Interviewer: The target is a DUF937 domain-containing protein, possibly just one domain of it: MNEVVDQIAAKAGIDPELAEKAIGMILGFLQREAEDGPIARMIEAIPGASDLVAQYNGEGTGGGGGLLGGLMSALGGGGIMGLGQQLMSQGLGMSEISTLAKETIAVARQHAGDETVDQVIASVPGLSQFA

The starting nanobody, numbered sequentially, is: QVQLQESGGGLVQPGGSLRLSCAASGSLGRLLDMGWYRQTPGNQRELVATILSNGRLVYADSLKGRFTISRENAENTVYLQMNSLKPEDTAIYYCKYVEMDRLGFVNEYWGQGTQVTVSS

Here is the predicted structure of the unmutated complex.
């Protein structure tokens, strides 16, 4: 997973630690919102993705990500637009968020294949703008 | 407001074909996704096929090869060609339209549904 995070961070021009957190937030959002079968296959295929989801989405970390996880739940904020607002609150600009989303999808395609990733994209309204 | 007009459903024998149509009209934003879902009683709506904003086509695994989604040149109408229909394809078929409005919000719209019944 560190290689994947570093690749995405470099493309987005952001610190790897911030990229790691953002990717975890994106994948956790997808796990909650996307169709169960395709998203499970996607997360299983990407090296270390399940660990990132657990680390940054609160439920699996026993409170380690509790504030962030609770905040994402409490926002209830309109699917992908809510995720975007959360990422901006971490200090990311719209250009960086767009690049992160596009590069995360590109990496997912490399590991899980286009069919699985397209099924995830189809199940989350608005995600195809980054496809 | 976006309005969706669905047509093409009905009763058909096993092995038969139907073509569903969905046209979007009204105050349309920038189209992201447009496609078809279906629902049987007691179950959640499931994806049948959709066209993503980048032109990629997505089909449910179980329908691969029997159904084809296509789009009119104007991008406001999608079709679902359903071939080799089976009794298990009996469902209400819903058109789904996803757009980004002028304020940047993502909105999704559903048609009223059209019944497809496959029985001898």
């Amino acid at each position: 997973m560190n290689e994947v995070v570093d690749q995405i961070a470099a493309k987005a021009g952001i610190d790897p630690e911030l990229a790691e957190k953002a990717i975890g937030m994106i994948l956790g959002f997808l796990q909650r919102e996307a169709e169960d079968g395709p998203i499970a296959r996607m997360i299983e295929a990407i090296p270390g993705a399940s660990d990132l989801v657990a680390q940054y989405n609160g439920e699996g970390t026993g409170g380690g990500g509790g504030l962030l996880g609770g905040l994402m739940s409490a926002l209830g904020g309109g699917g992908i637009m809510g995720l975007g607002q959360q990422l901006m609150s971490q200090g990311l600009g719209m250009s960086e968020i767009s690049t992160l989303a596009k590069e995360t999808i590109a990496v997912a395609r490399q590991h899980a294949g286009d069919e699985t990733v397209d099924q995830v994209i189809a199940s989350v309204p608005g995600l195809s703008q980054f496809a | 407001q976006v309005q969706l007009q669905e047509s093409g459903g009905g009763l058909v024998q096993p092995g038969g074909s139907l073509r569903l149509s969905c046209a979007a009209s009204g105050s349309l934003g920038r189209l992201l996704d447009m496609g078809w879902y279906r629902q049987t009683p007691g179950n959640q709506r499931e994806l049948v096929a959709t066209i993503l904003s980048n032109g990629r086509l997505v089909y449910a695994d179980s329908l691969k090869g029997r159904f084809t989604i296509s789009r009119e040149n104007a991008e406001n109408t999608v079709y679902l060609q359903m071939n080799s229909l089976k009794p298990e394809d009996t469902a209400i078929y819903y058109c789904k339209y996803v757009e980004m409005d002028r304020l940047g919000f993502v909105n999704e719209y559903w048609g009223q549904g059209t019944q497809v019944t496959v029985s001898s």

Designer: All structures and changes in binding here are computed, not measured.

Interviewer: Take S53D/N54R, in the binder's CDR2. S53 hydrogen-bonds to the target's S128, including its backbone, while N54 grazes R109 and A131.

Designer: Predicted binding is weaker. D53 rests against S128 without those bonds, probably because aspartate lacks serine's hydrogen-bond donor. R54 bonds to A131's backbone but approaches the target's K102, another positive charge.

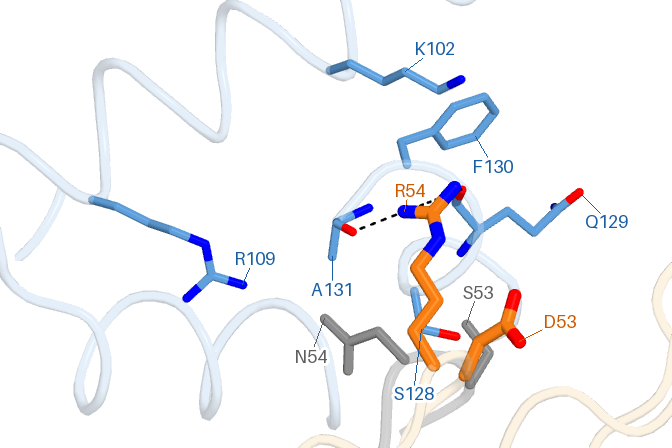
S53D/N54R near S128, A131 and K102, with old side chains gray, new ones orange and target residues blue. In every panel, a dashed line is a polar contact in that particular model; the text follows the consensus of the predictions, so the two can differ.

Interviewer: What about L52Y/E108R? L52, in CDR2, nestles against the target's D118, I121, A122 and S128; E108, in CDR3, meets P125.

Designer: Predicted affinity decreases sharply, and the model cannot place the binder reliably. Tyrosine may overfill leucine's space, though the charge reversal could also matter.

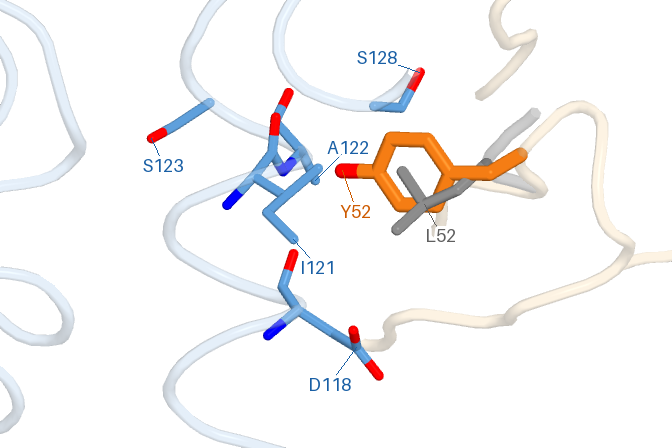
L52Y overlaid on the earlier pose, beside D118, I121, A122 and S128.

Interviewer: And N54Q/R56E? N54 is peripheral, but CDR2's R56 forms salt bridges with the target's D114 and D118, close to positive R109.

Designer: This is much less likely to bind, by the model, and its position is uncertain. Glutamate would face two acidic residues, so repulsion is plausible.

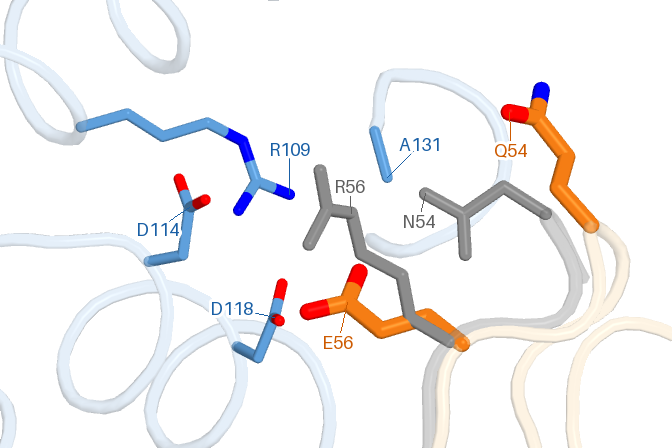
N54Q/R56E overlaid on the earlier pose, near R109, D114, D118 and A131.

Interviewer: D33L/R56N/V106L replaces that arginine too. CDR1's D33 hydrogen-bonds to the target's S128, and CDR3's V106 lies against P125 and G126.

Designer: It is predicted to impair binding severely, leaving no dependable complex. Leucine cannot make D33's hydrogen bond, but three contacts change at once, so the cause is open.

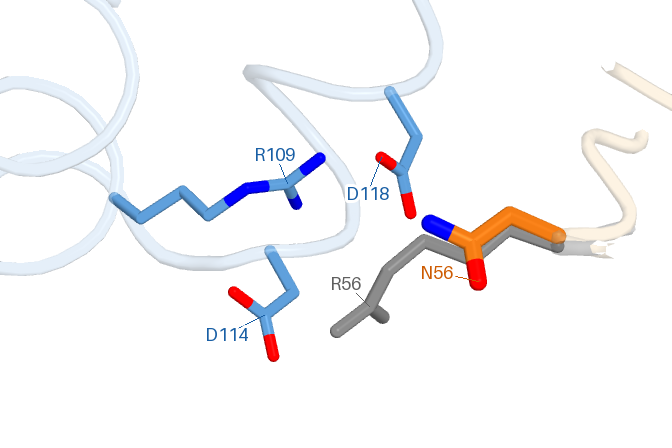
R56N overlaid on the earlier pose, near R109, D114 and D118.

Interviewer: How does M100I/D101N fare, in CDR3? M100 brushes the target's Q129, and D101 has no lasting contact.

Designer: Predicted affinity increases, making this the best design so far. I100 still only brushes Q129 and N101 stays clear, so contacts don't explain the gain.

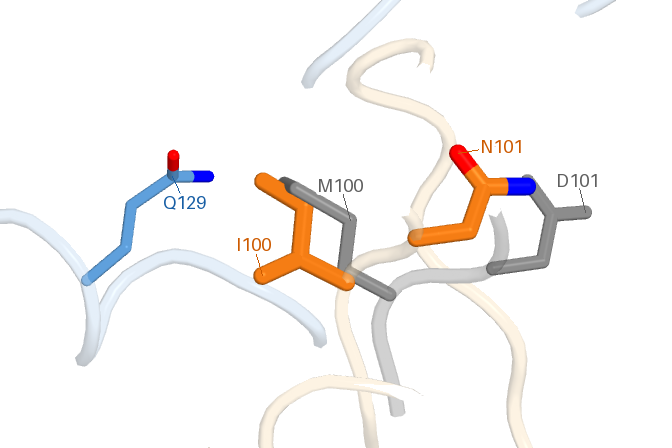
M100I/D101N near Q129.

Interviewer: Keeping both, we come to D33N/S53D/G104F. D33 and S53 bond to the target's S128; CDR3's G104 skims M81.

Designer: Predicted binding is far weaker, with no trustworthy placement. Altering both of S128's hydrogen-bond partners may be costly, as may the added bulk at 104.

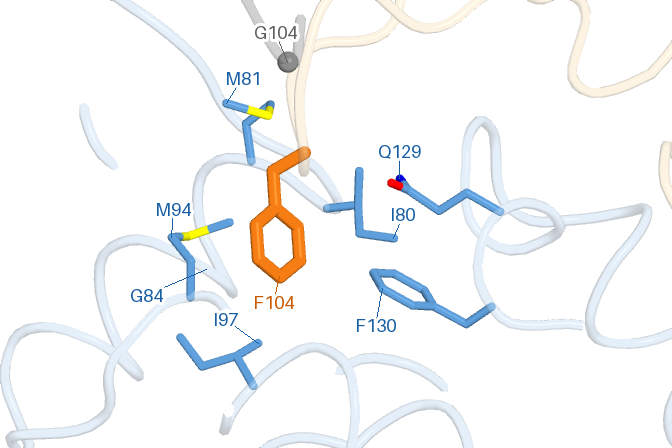
G104F overlaid on the earlier pose, near I80, M81, M94 and F130.

Interviewer: What of L52H/R56Y? These replace the leucine against the target's I121 and A122, and the arginine paired with D114 and D118.

Designer: Predicted affinity decreases steeply, and no clear binding mode emerges. Histidine, like tyrosine, may fit leucine's site poorly, although the salt bridges are removed too.

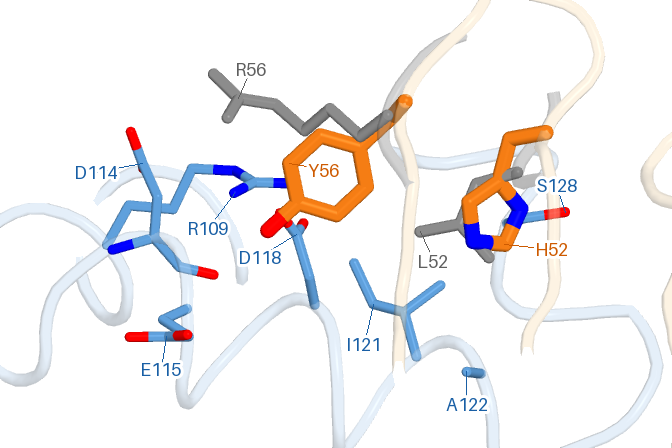
L52H/R56Y overlaid on the earlier pose, near D114, D118, I121 and A122.

Interviewer: Consider L32P/R56N/K96R. CDR1's L32 leans on the target's G126 and Q129, R56 has its salt bridges, and CDR3's K96 just reaches P125.

Designer: This is more likely to bind, by the model, and becomes the best design so far. N56 hydrogen-bonds to D118, and R96 to A122's backbone. P32 makes no stable contact, but the binder's L31 now meets Q129. S53 keeps its side-chain bond to S128 but loses the backbone bond and packing, and E108 loosens from P125.

The new bonds may outweigh these losses, though no mutation can be credited alone. The salt bridges appear dispensable, which shifts suspicion in the earlier R56N step toward its companions.

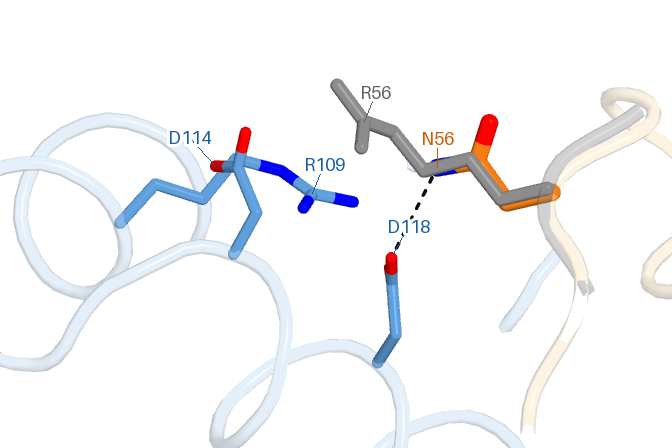
R56N near R109, D114 and D118.

Interviewer: With those three carried forward, what does G104M/F105K do? G104 skims the target's M81, and neighboring F105 now presses against it.

Designer: It is predicted to impair binding. M104 only grazes M81 and Q129, while K105 has no regular partner. Charged lysine probably cannot replace the ring's hydrophobic contact with methionine.

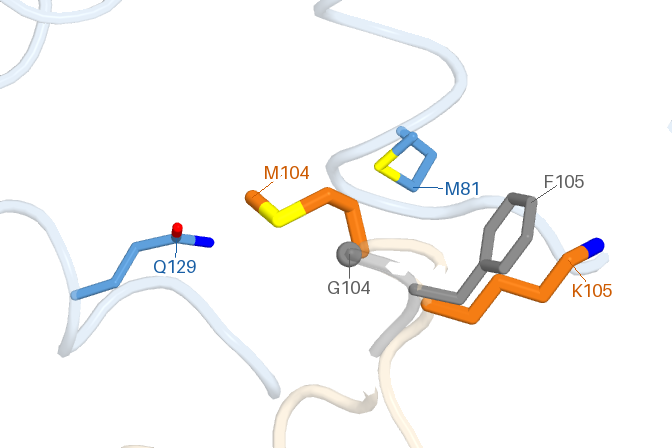
G104M/F105K near M81 and Q129.

Interviewer: And Y59F/I100L? CDR2's Y59 lightly touches the target's Q119, and I100 now rests on Q129.

Designer: Predicted affinity decreases. Both replacements keep the same contacts, leaving the loss unexplained.

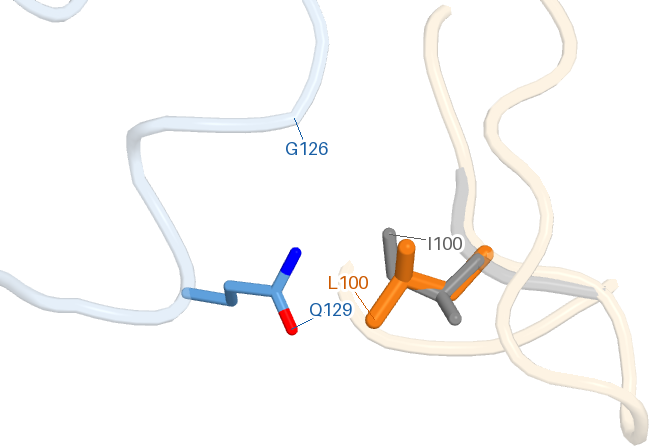
I100L near G126 and Q129.

Interviewer: How about S53D/V58T? S53 bonds to the target's S128, and CDR2's V58 sits against D118, Q119 and A122.

Designer: The model makes this far less likely to bind and finds no convincing pose. Threonine puts a polar hydroxyl into valine's packing site, but S53D has also accompanied losses before. Either could be responsible.

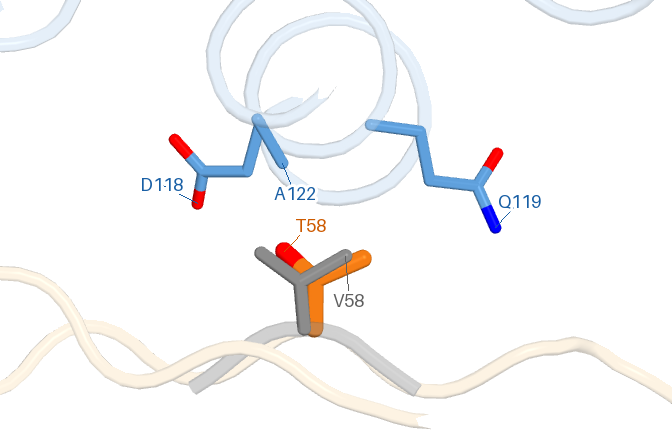
V58T overlaid on the earlier pose, beside D118, Q119 and A122.

Interviewer: Take N54S/N56L/G104Y. N54 grazes the target's R109 and A131, N56 bonds to D118, and G104 skims M81.

Designer: Predicted binding is much weaker. S54 loses contact, L56 touches D118 without bonding, and Y104 packs against M94, Q129 and F130. Elsewhere, the binder's Y37 and Y59 gain hydrogen bonds to A122 and Q119, and D61 a salt bridge to R41. Yet L52 leaves D118 and I121, and L31 leaves Q129. The binder seems to shift, trading established contacts for less useful ones.

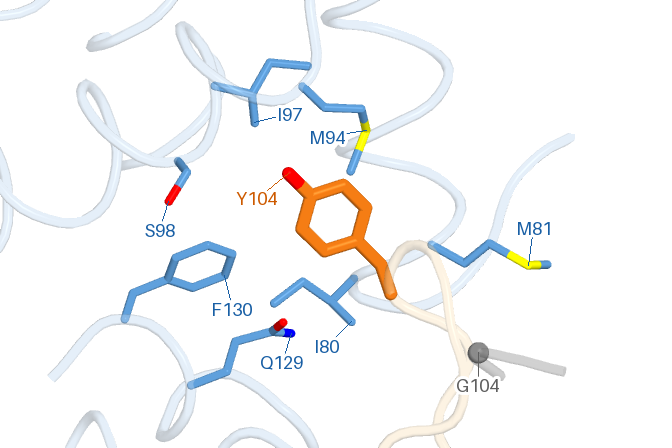
G104Y near M94, Q129 and F130, with the old binder overlaid on the new pose.

Interviewer: What happens with D33G/Y59F/F105D? The old residues bond to the target's S128, brush Q119 and pack against M81, respectively.

Designer: Predicted affinity decreases greatly, and the arrangement is unresolved. Glycine has no side chain to bond with, and aspartate suits methionine poorly, so both may contribute.

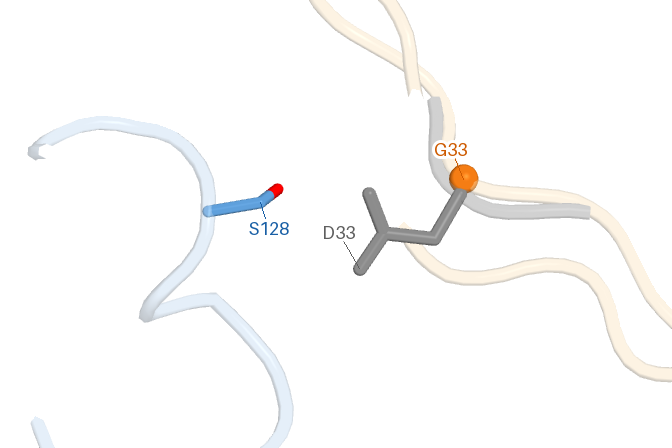
D33G overlaid on the earlier pose, near S128.

Interviewer: And D33E/V58R? D33 bonds to the target's S128, while V58 fits against D118, Q119 and A122.

Designer: This is predicted to impair binding badly, with no reliable pose. Glutamate keeps the charge but may overreach, and arginine may be too large for valine's place.

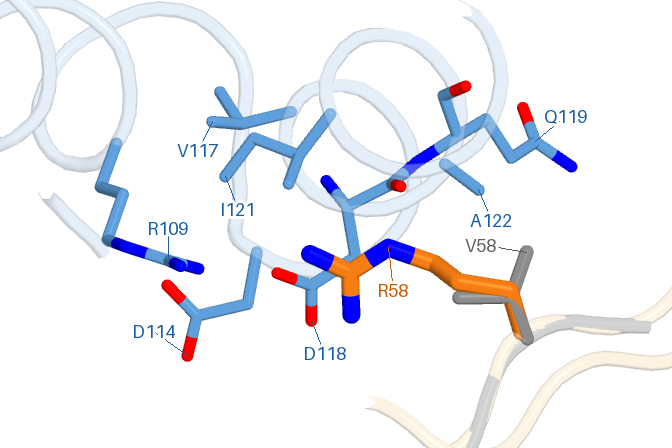
V58R overlaid on the earlier pose, near D118, Q119 and A122.

Interviewer: What about Y59S/E108R? Y59 and E108 have only faint contact with the target's Q119 and P125, respectively.

Designer: Predicted binding is far weaker, and the model settles on no placement. Such light contacts don't explain it, although E108R was also part of an earlier large loss.

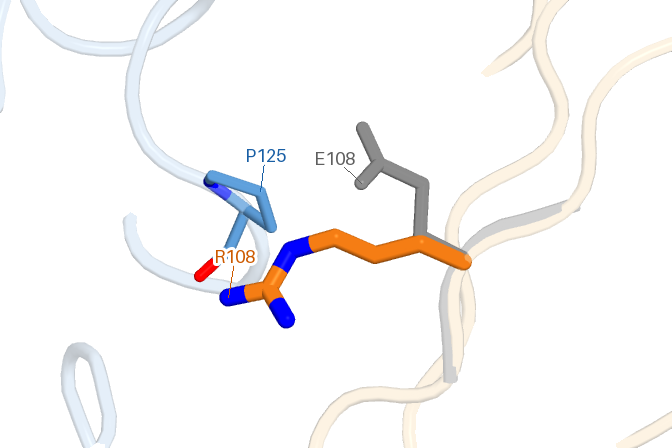
E108R overlaid on the earlier pose, near P125.

Interviewer: Consider N54K/R96H/V106L. N54 grazes the target's R109 and A131, R96 bonds to A122's backbone, and V106 covers P125 and G126.

Designer: It is much less likely to bind, by the model. K54 bonds to A131's backbone, L106 adds M81 to valine's contacts, and the binder's T50 meets A122. But H96 loses contact, F105 leaves M81 and L31 leaves Q129. Histidine is probably too short for arginine's bond, and leucine may displace F105.

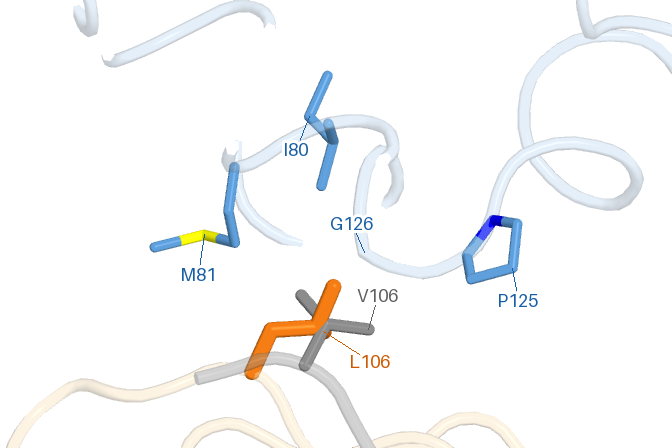
V106L near I80, M81, P125 and G126.

Interviewer: Which design comes out best overall?

Designer: The one carrying L32P/R56N/K96R/M100I/D101N. Its predicted binding is far stronger than the starting design's, with moderate confidence in the interface: QVQLQESGGGLVQPGGSLRLSCAASGSLGRLPDMGWYRQTPGNQRELVATILSNGNLVYADSLKGRFTISRENAENTVYLQMNSLKPEDTAIYYCRYVEINRLGFVNEYWGQGTQVTVSS

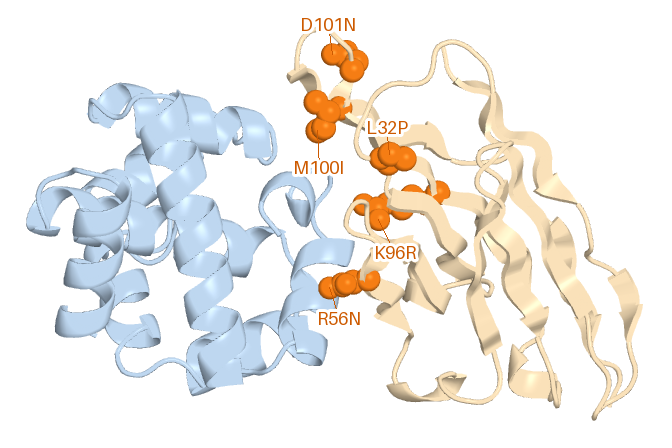
The final complex, with the target pale blue, the binder pale orange and side chains differing from the start as orange spheres.

Interviewer: What does this target want from a binder?

Designer: The predictions favor aliphatic side chains, L52 and V58, against the target's helix around D118 to A122. They favor hydrogen bonds from D33 and S53 to S128, N56 to D118, and R96 to A122's backbone; framework D61 also bonds to Q119. Hydrophobic residues complete the interface: V98 and V106 at the P125 loop, L31 and I100 on Q129, and F105 on M81.

They disfavor rings at binder position 52, polar or charged replacements at 58 and 105, aspartate at 53, glutamate at 56, bulk at 104, arginine at 108 and any tested substitute for D33. Every step combined mutations, so these preferences are inferences, and extra contacts help little in the model when established ones are lost.